# Mutating a nanobody against glutathione peroxidase

The target is glutathione peroxidase from Plakobranchidae.

Target sequence: MIKKESAMDWKRTTWACSTKCLFVLLLCSLVSQCNCDNEEDFYSYTVKDIHGNKVSLEAYRGKVSLVANVASECGYTDNHYSGMVLLQQTFAHTGRFNVLAFPCNQFGEQEPGSDEEIYHFAHDKRKINFPLFAKVNVRDRDVDPAWLYLSRTSEEVPKWNFYKYLVNHNGHVINVWGPQVDPEDVREDIHRAILETYNHDQNNRDEF

Starting nanobody, numbered sequentially: EVQLVESGGGLVQAGGSLRLSCVASGITISNRAMAWYRQPPGNERDWVATISGGRTYYADSVKGRFTVSRDNAKNTLYLQMNSLEPEDTATYYCWDATFQIWGQGTLVTVSS

The predicted pose of the binder on its target:
């Protein structure tokens, strides 16, 4: 006998997507968690920087972000750190792009160090030029809320180190790549996303 | 190296106004994402306001009272604080989102 959990999935899906679907059979005022006037996006979250300070991701709103879960002891580490440094440098003149790197130890225990040790690896050895945040979980238990947003809205949960989420200027995920895709290979996607930030600004200015 | 230096803090009575300044060196602040944070005595550091390009964003607790702006010629970020309340008492910090650099802070005390 096949059952019933499908109904729960339907409700969860419609609740995440549209207030119209929520209004069909129930009082719309009862669904306060899904507020269309104040839609959540990646930049609405607060995270910790690598030194433990709470910081709002609002600082990156209006820019394009390449958000990656990183590790210091992975076979992909050297190529990804070098490629991400190059991407940050390539688009620095625009003022409209950042790599946002989040250490994570959930894949092969390849990020075992403390936040301080990770900081020194990234800054002293790899000479990073992009923001680095405190170690987080990106799947399973105790997932960082910003990472839960990335995985739920893209329907792509990280399966290894160096998953890369391209987040546009409005905080929405527009591409996801696994570790087999080099950072340099996503440059054109970043470029197109940056161009969209100029078109948006121009349209707003022209409206008045 | 990159440095951010805040100034303009002090003692002010409730209902008063202050303007904080954050002078940047080692970077050009135009169009950069920069923010003000504050740390009330004995509490965590809280976000106050962000400026990025031509856009500004504010915490709910300060909307309509605080204004973030910048003067590119002086390489200086400002926080104009009006209608100050005792709850606004804190050390105020300037922050750069790309280099994740904090200033040293400036103390604002609002007395009733």
């Amino acid at each position: 006998m096949i059952k019933k959990e499908s109904a729960m999935d339907w409700k969860r899906t419609t609740w995440a997507c549209s207030t119209k679907c929520l209004f069909v059979l129930l009082l719309c005022s009862l669904v306060s968690q899904c507020n269309c006037d104040n839609e959540e996006d990646f930049y609405s979250y607060t995270v910790k920087d690598i030194h433990g300070n709470k910081v709002s991701l609002e600082a990156y709103r209006g820019k394009v972000s390449l958000v990656a879960n990183v590790a210091s002891e992975c076979g992909y580490t050297d190529n990804h750190y070098s490629g991400m440094v190059l991407l940050q440098q390539t688009f620095a003149h625009t003022g409209r792009f950042n790599v946002l790197a989040f250490p994570c130890n959930q894949f092969g225990e390849q990020e075992p160090g403390s936040d301080e040790e990770i900081y020194h690896f990234a800054h002293d050895k790899r000479k990073i030029n992009f923001p680095l945040f405190a170690k987080v979980n990106v799947r399973d238990r105790d997932v960082d809320p910003a990472w839960l947003y990335l995985s739920r809205t893209s329907e792509e949960v990280p399966k290894w180190n160096f998953y890369k989420y391209l987040v546009n200027h409005n905080g929405h995920v527009i591409n996801v790549w696994g570790p087999q895709v080099d950072p340099e290979d996503v440059r054109e996607d970043i470029h197109r996303a940056i161009l969209e930030t100029y078109n948006h600004d121009q349209n707003n200015r022209d409206e008045f | 190296e990159v440095q951010l230096v805040e100034s303009g803090g002090g003692l002010v009575q409730a209902g008063g106004s202050l303007r904080l300044s954050c002078v940047a060196s080692g970077i050009t602040i135009s169009n950069r994402a920069m923010a003000w944070y504050r740390q009330p005595p004995g509490n965590e550091r809280d976000w106050v306001a962000t400026i990025s390009g031509g856009r500004t964003y504010y915490a709910d607790s300060v909307k309509g009272r605080f204004t973030v702006s910048r003067d590119n010629a002086k390489n200086t970020l400002y926080l104009q604080m009006n209608s100050l309340e005792p709850e606004d008492t804190a050390t105020y910090y300037c922050w750069d989102a790309t280099f994740q650099i904090w200033g040293q802070g400036t103390l604002v005390t609002v007395s009733s």

All structures and binding effects here are computed predictions, not measurements.

## S30K, G53F and G54D

What happens when the binder's Ser30 in CDR1 and Gly53 and Gly54 in CDR2 change together? None has a steady target contact.

Result: This candidate is expected to be a stronger binder and becomes the current lead. Phe53 rests against the target's Gly95 and Arg96, and binder Asp46 gains a salt bridge to target Lys54. Lys30 and Asp54 make no lasting contact. The added packing may help, though no mutation is tested alone.

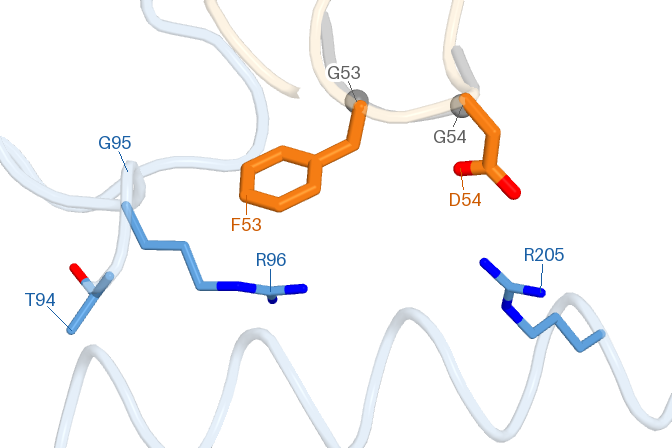
G53F and G54D, with old side chains gray, new ones orange, and target Thr94, Gly95, Arg96 and Arg205 blue. Here and below, any dashes link polar atoms that lie close in one sampled model; a bond that most other predictions lack is treated as absent in the text.

## A33P, S52N and F53P

Binder Ala33 touches target Ala59, Ser52 grazes target Arg61 and Lys63, and Phe53 meets the target's Gly95–Arg96 loop. How do two prolines and an asparagine compare?

Result: A weaker binder is expected. Asn52 hydrogen-bonds to the target backbone at Ala59 and Arg61, and Pro33 reaches target Lys63. Pro53 loses the loop contact, which may outweigh those gains.

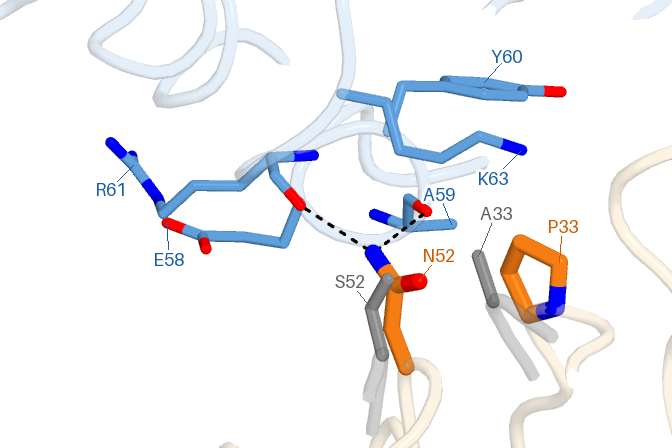
S52N and A33P beside target Ala59, Arg61 and Lys63.

## A33P, R55K and Y57R

What if A33P, beside target Ala59, accompanies R55K and Y57R? Binder Arg55 hydrogen-bonds to target His200 and pairs with Asp201, while Tyr57 lies against target Arg61.

Result: The candidate is expected to bind more weakly. Pro33 still meets Ala59, but Lys55 only brushes the arginine's partners. Arg57 gains a salt bridge to target Glu58 yet sits near the positive Arg61. Lost contacts and repulsion could both contribute.

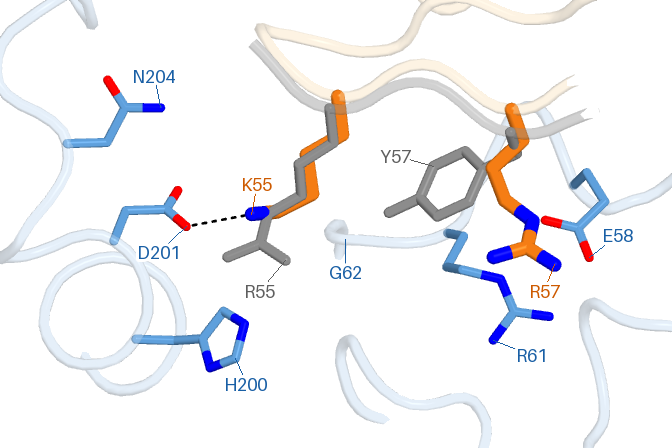
Y57R and R55K near target Glu58, Arg61, His200 and Asp201.

## F53P

What does proline alone do in place of binder Phe53, which contacts target Gly95 and Arg96?

Result: It is expected to make a far weaker binder. No reliable binding arrangement emerges, so lost packing or a constrained CDR2 backbone is only a guess.

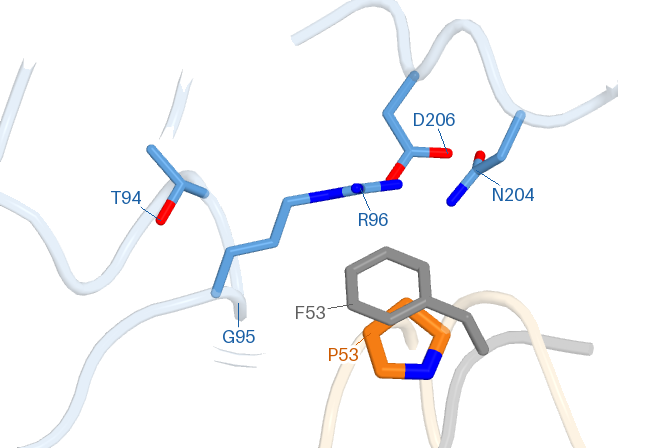
F53P near target Gly95 and Arg96.

## R55Y

How does tyrosine fare in place of binder Arg55, the partner of target His200 and Asp201?

Result: The prediction is a much weaker binder, with no dependable placement on the target. Tyrosine lacks arginine's charge and flexibility, either of which may matter.

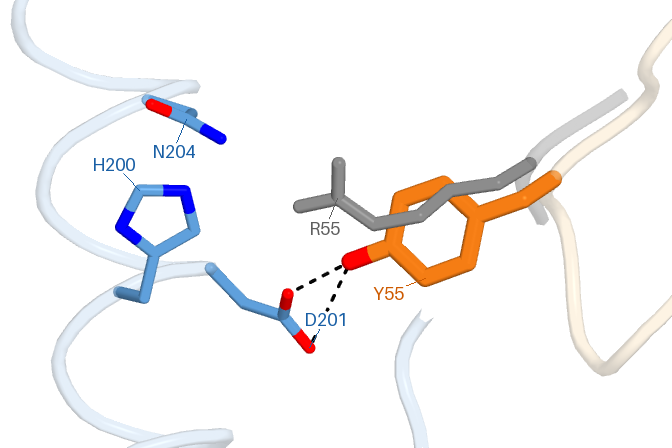
R55Y near target His200, Asp201 and Asn204.

## Y57F

Binder Tyr57 leans on target Arg61. What follows from removing its hydroxyl?

Result: Predicted binding is about the same, and the current lead stays. Phe57 keeps the Arg61 contact, suggesting that the hydroxyl is dispensable. Binder Asp46 loses its salt bridge without apparent cost.

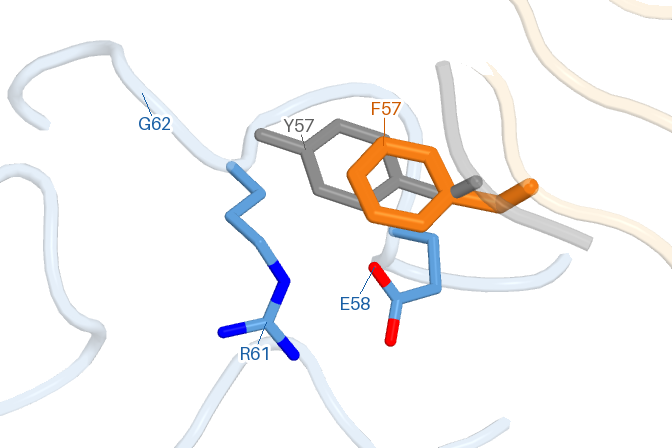
Y57F beside target Glu58 and Arg61.

## R55L

What about leucine for binder Arg55, opposite target His200 and Asp201?

Result: This candidate is expected to be a far weaker binder and cannot be placed with confidence. Like tyrosine, uncharged leucine may be a poor match for this polar patch.

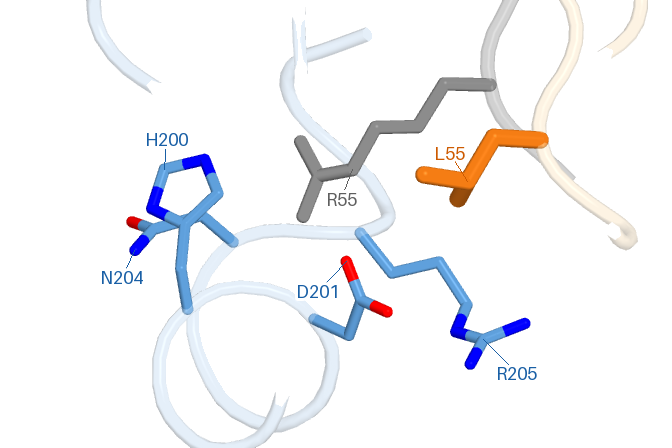
R55L near target His200 and Asp201.

## A33V, S52I and R55V

How do branched, hydrophobic side chains behave at binder positions 33, 52 and 55? Ala33 contacts target Ala59, Ser52 skims target Arg61 and Lys63, and Arg55 engages target His200 and Asp201.

Result: A much weaker binder is expected. There is no trustworthy complex to inspect. Losing Arg55 could suffice, given its single mutations, but the other two may contribute.

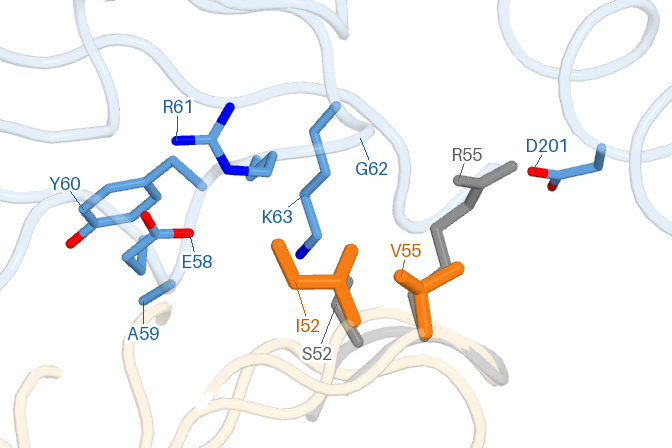
S52I and R55V, laid onto the current lead's pose, near target Arg61, Lys63 and Asp201.

## F53P, Y57I and T98N

Binder Phe53 meets target Gly95 and Arg96, Tyr57 meets target Arg61, and Thr98 in CDR3 lightly touches target Asn98 and nearby residues. What does replacing all three do?

Result: Expected binding is essentially unchanged, so the mutations are not kept. Binder Asn98 hydrogen-bonds to target Asn98, Pro53 loses steady contact, and Ile57 grazes target Glu58. Binder Arg55 also loses its salt bridge. The new bond may compensate, but the contacts do not really explain why F53P is tolerated here.

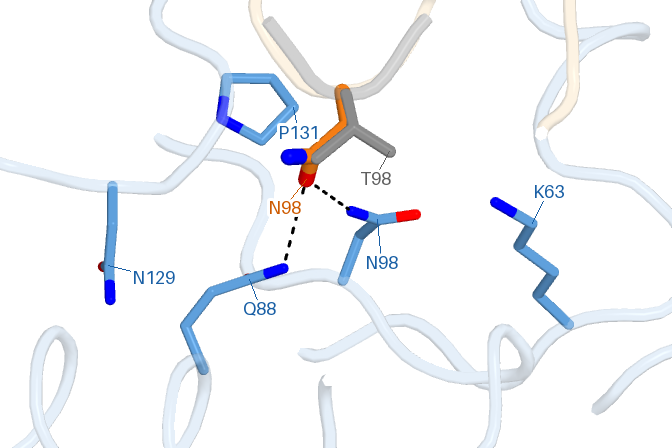
T98N near target Lys63, Asn98 and Pro131.

## A33G

Binder Ala33 sits against target Ala59. What is the effect of removing its methyl group?

Result: A stronger binder is expected, and A33G joins the current lead. Gly33 itself makes little contact. However, binder Ser52 now hydrogen-bonds to target Arg61's backbone, Phe53 trades target Gly95 for Lys63, and Gln100 packs against target Leu132. Extra room or flexibility may let the loops settle.

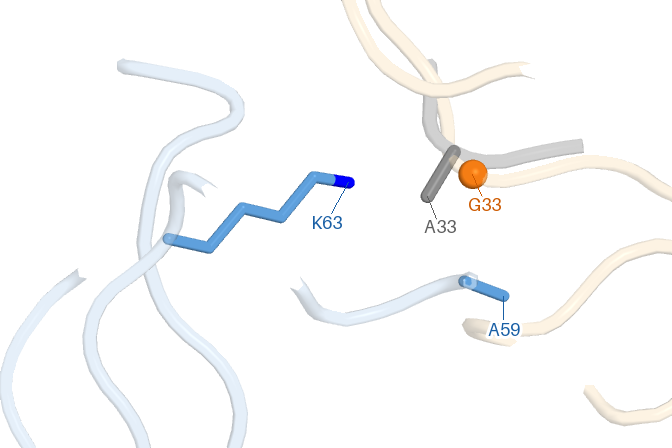
A33G beside target Ala59 and Lys63.

## R32L

Binder Arg32 only brushes target Lys63. How does leucine compare?

Result: The candidate is expected to bind more strongly, so R32L carries forward. Leu32 touches Lys63 just as lightly, but binder Asn31 gains a backbone hydrogen bond to that lysine. Removing a nearby positive charge plausibly eases CDR1's approach.

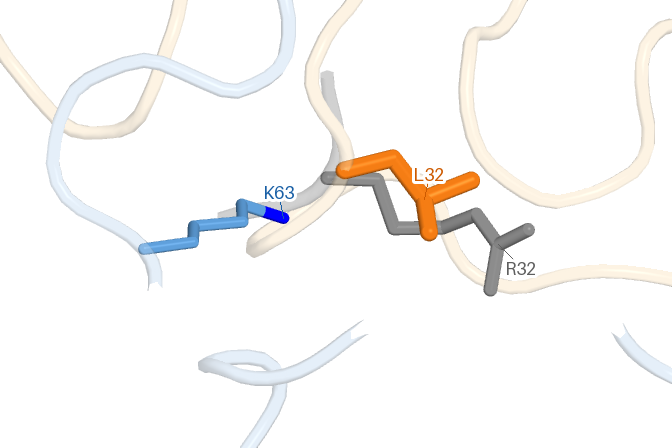
R32L beside target Lys63.

## S52R

Binder Ser52 hydrogen-bonds to the backbone of target Arg61. What does arginine do here?

Result: Far weaker binding is predicted. Arg52 bonds to the target backbone at Glu58 and Arg61 and contacts Ala59, but brings its charge close to Arg61's. Binder Thr50 and Tyr57 lose packing against Glu58 and Arg61, respectively. Repulsion and crowding probably outweigh the added contacts.

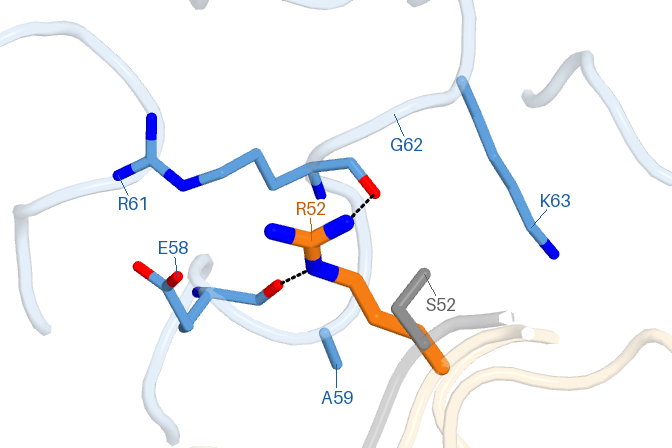
S52R near target Glu58, Ala59 and Arg61.

## T50R, F53P and Y57N

Binder Thr50 contacts target Glu58 and Ala59, Phe53 target Lys63 and Arg96, and Tyr57 target Glu58 and Arg61. What if all three change?

Result: This is expected to be a much weaker binder. Arg50 retains only Glu58, while Pro53 and Asn57 hold no steady contact. Binder Asn31 lets go of target Lys63, and Tyr37 of target Val55 and Ser56, suggesting disruption beyond CDR2.

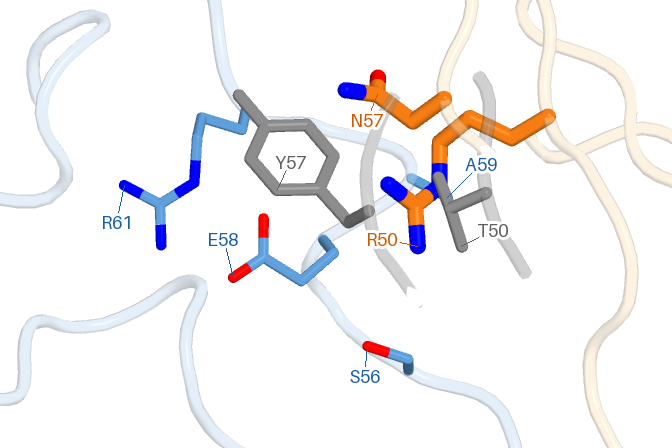
T50R and Y57N near target Ser56, Glu58, Ala59 and Arg61.

## F53L

Binder Phe53 rests on target Lys63 and Arg96. How does leucine fare in its place?

Result: The candidate is expected to be a stronger binder and becomes the current lead. Leu53 keeps both contacts, while binder Ser52 now packs against target Ala59 and bonds to its backbone. The smaller side chain may seat CDR2 more snugly.

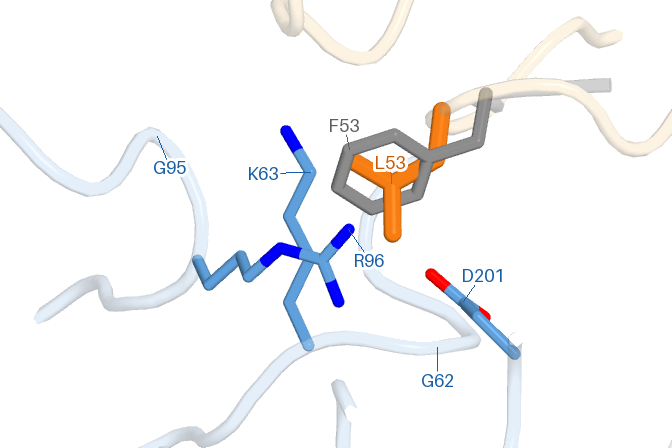
F53L beside target Lys63 and Arg96.

## G33L, R55T and Q100F

Binder Gly33 grazes target Ala59 and Lys63, and Arg55 now only skims target His200 and Asn204. Gln100 contacts target Pro131 and bonds to Leu132's backbone. What comes of mutating them together?

Result: A far weaker binder is expected. The nanobody shifts, with Leu33 against target Tyr60 and Lys63 and Thr55 brushing target Arg96. Phe100 contacts target Asp49 and Pro131–Phe133, but the hydrogen bonds from binder positions 31 and 100 disappear. Added bulk may displace the loops, though no single cause is isolated.

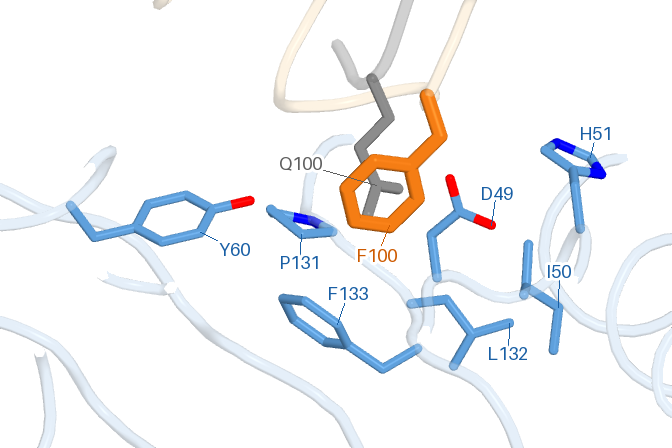
Q100F near target Asp49, Pro131, Leu132 and Phe133.

## S30K, R32L, A33G, G53L and G54D together

The best design is the F53L candidate, which carries these mutations and is expected to be a far stronger binder than the starting nanobody.

Final sequence: EVQLVESGGGLVQAGGSLRLSCVASGITIKNLGMAWYRQPPGNERDWVATISLDRTYYADSVKGRFTVSRDNAKNTLYLQMNSLEPEDTATYYCWDATFQIWGQGTLVTVSS

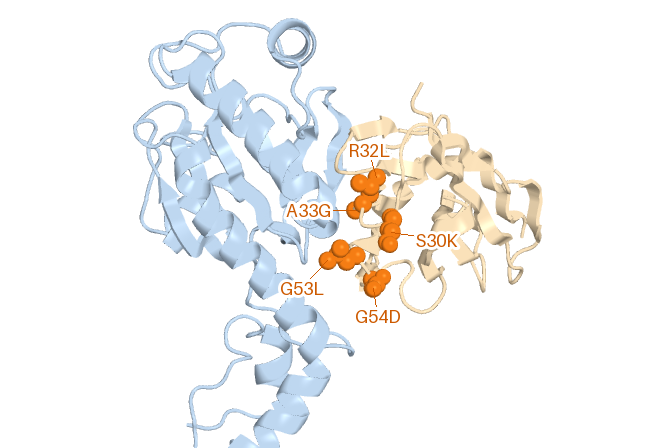
The final complex, with the target pale blue, the binder pale orange and side chains that differ from the start as orange spheres.

## What this target wants

The predictions favor compact binder residues facing the target's Ala59–Lys63 stretch: glycine at 33, serine at 52 for backbone hydrogen bonds, and leucine at 53 against Lys63 and Arg96. Neutral leucine is preferred to arginine at 32, and either tyrosine or phenylalanine suits 57.

The binder's Tyr37, Trp47, Trp95 and Trp102 supply aromatic packing around target Val55 and Ser56, while Glu44 pairs with target Lys54. In CDR3, Ala97, Thr98 and Gln100 hydrogen-bond to target Tyr60, Asn98 and Leu132. None of these binder positions is tested alone.

The predictions also favor keeping Arg55, although its faint late contacts do not explain why. They argue against arginine at 52 and, in most combinations, proline at 53. Larger residues at 33 look unfavorable too, but appear only alongside other mutations.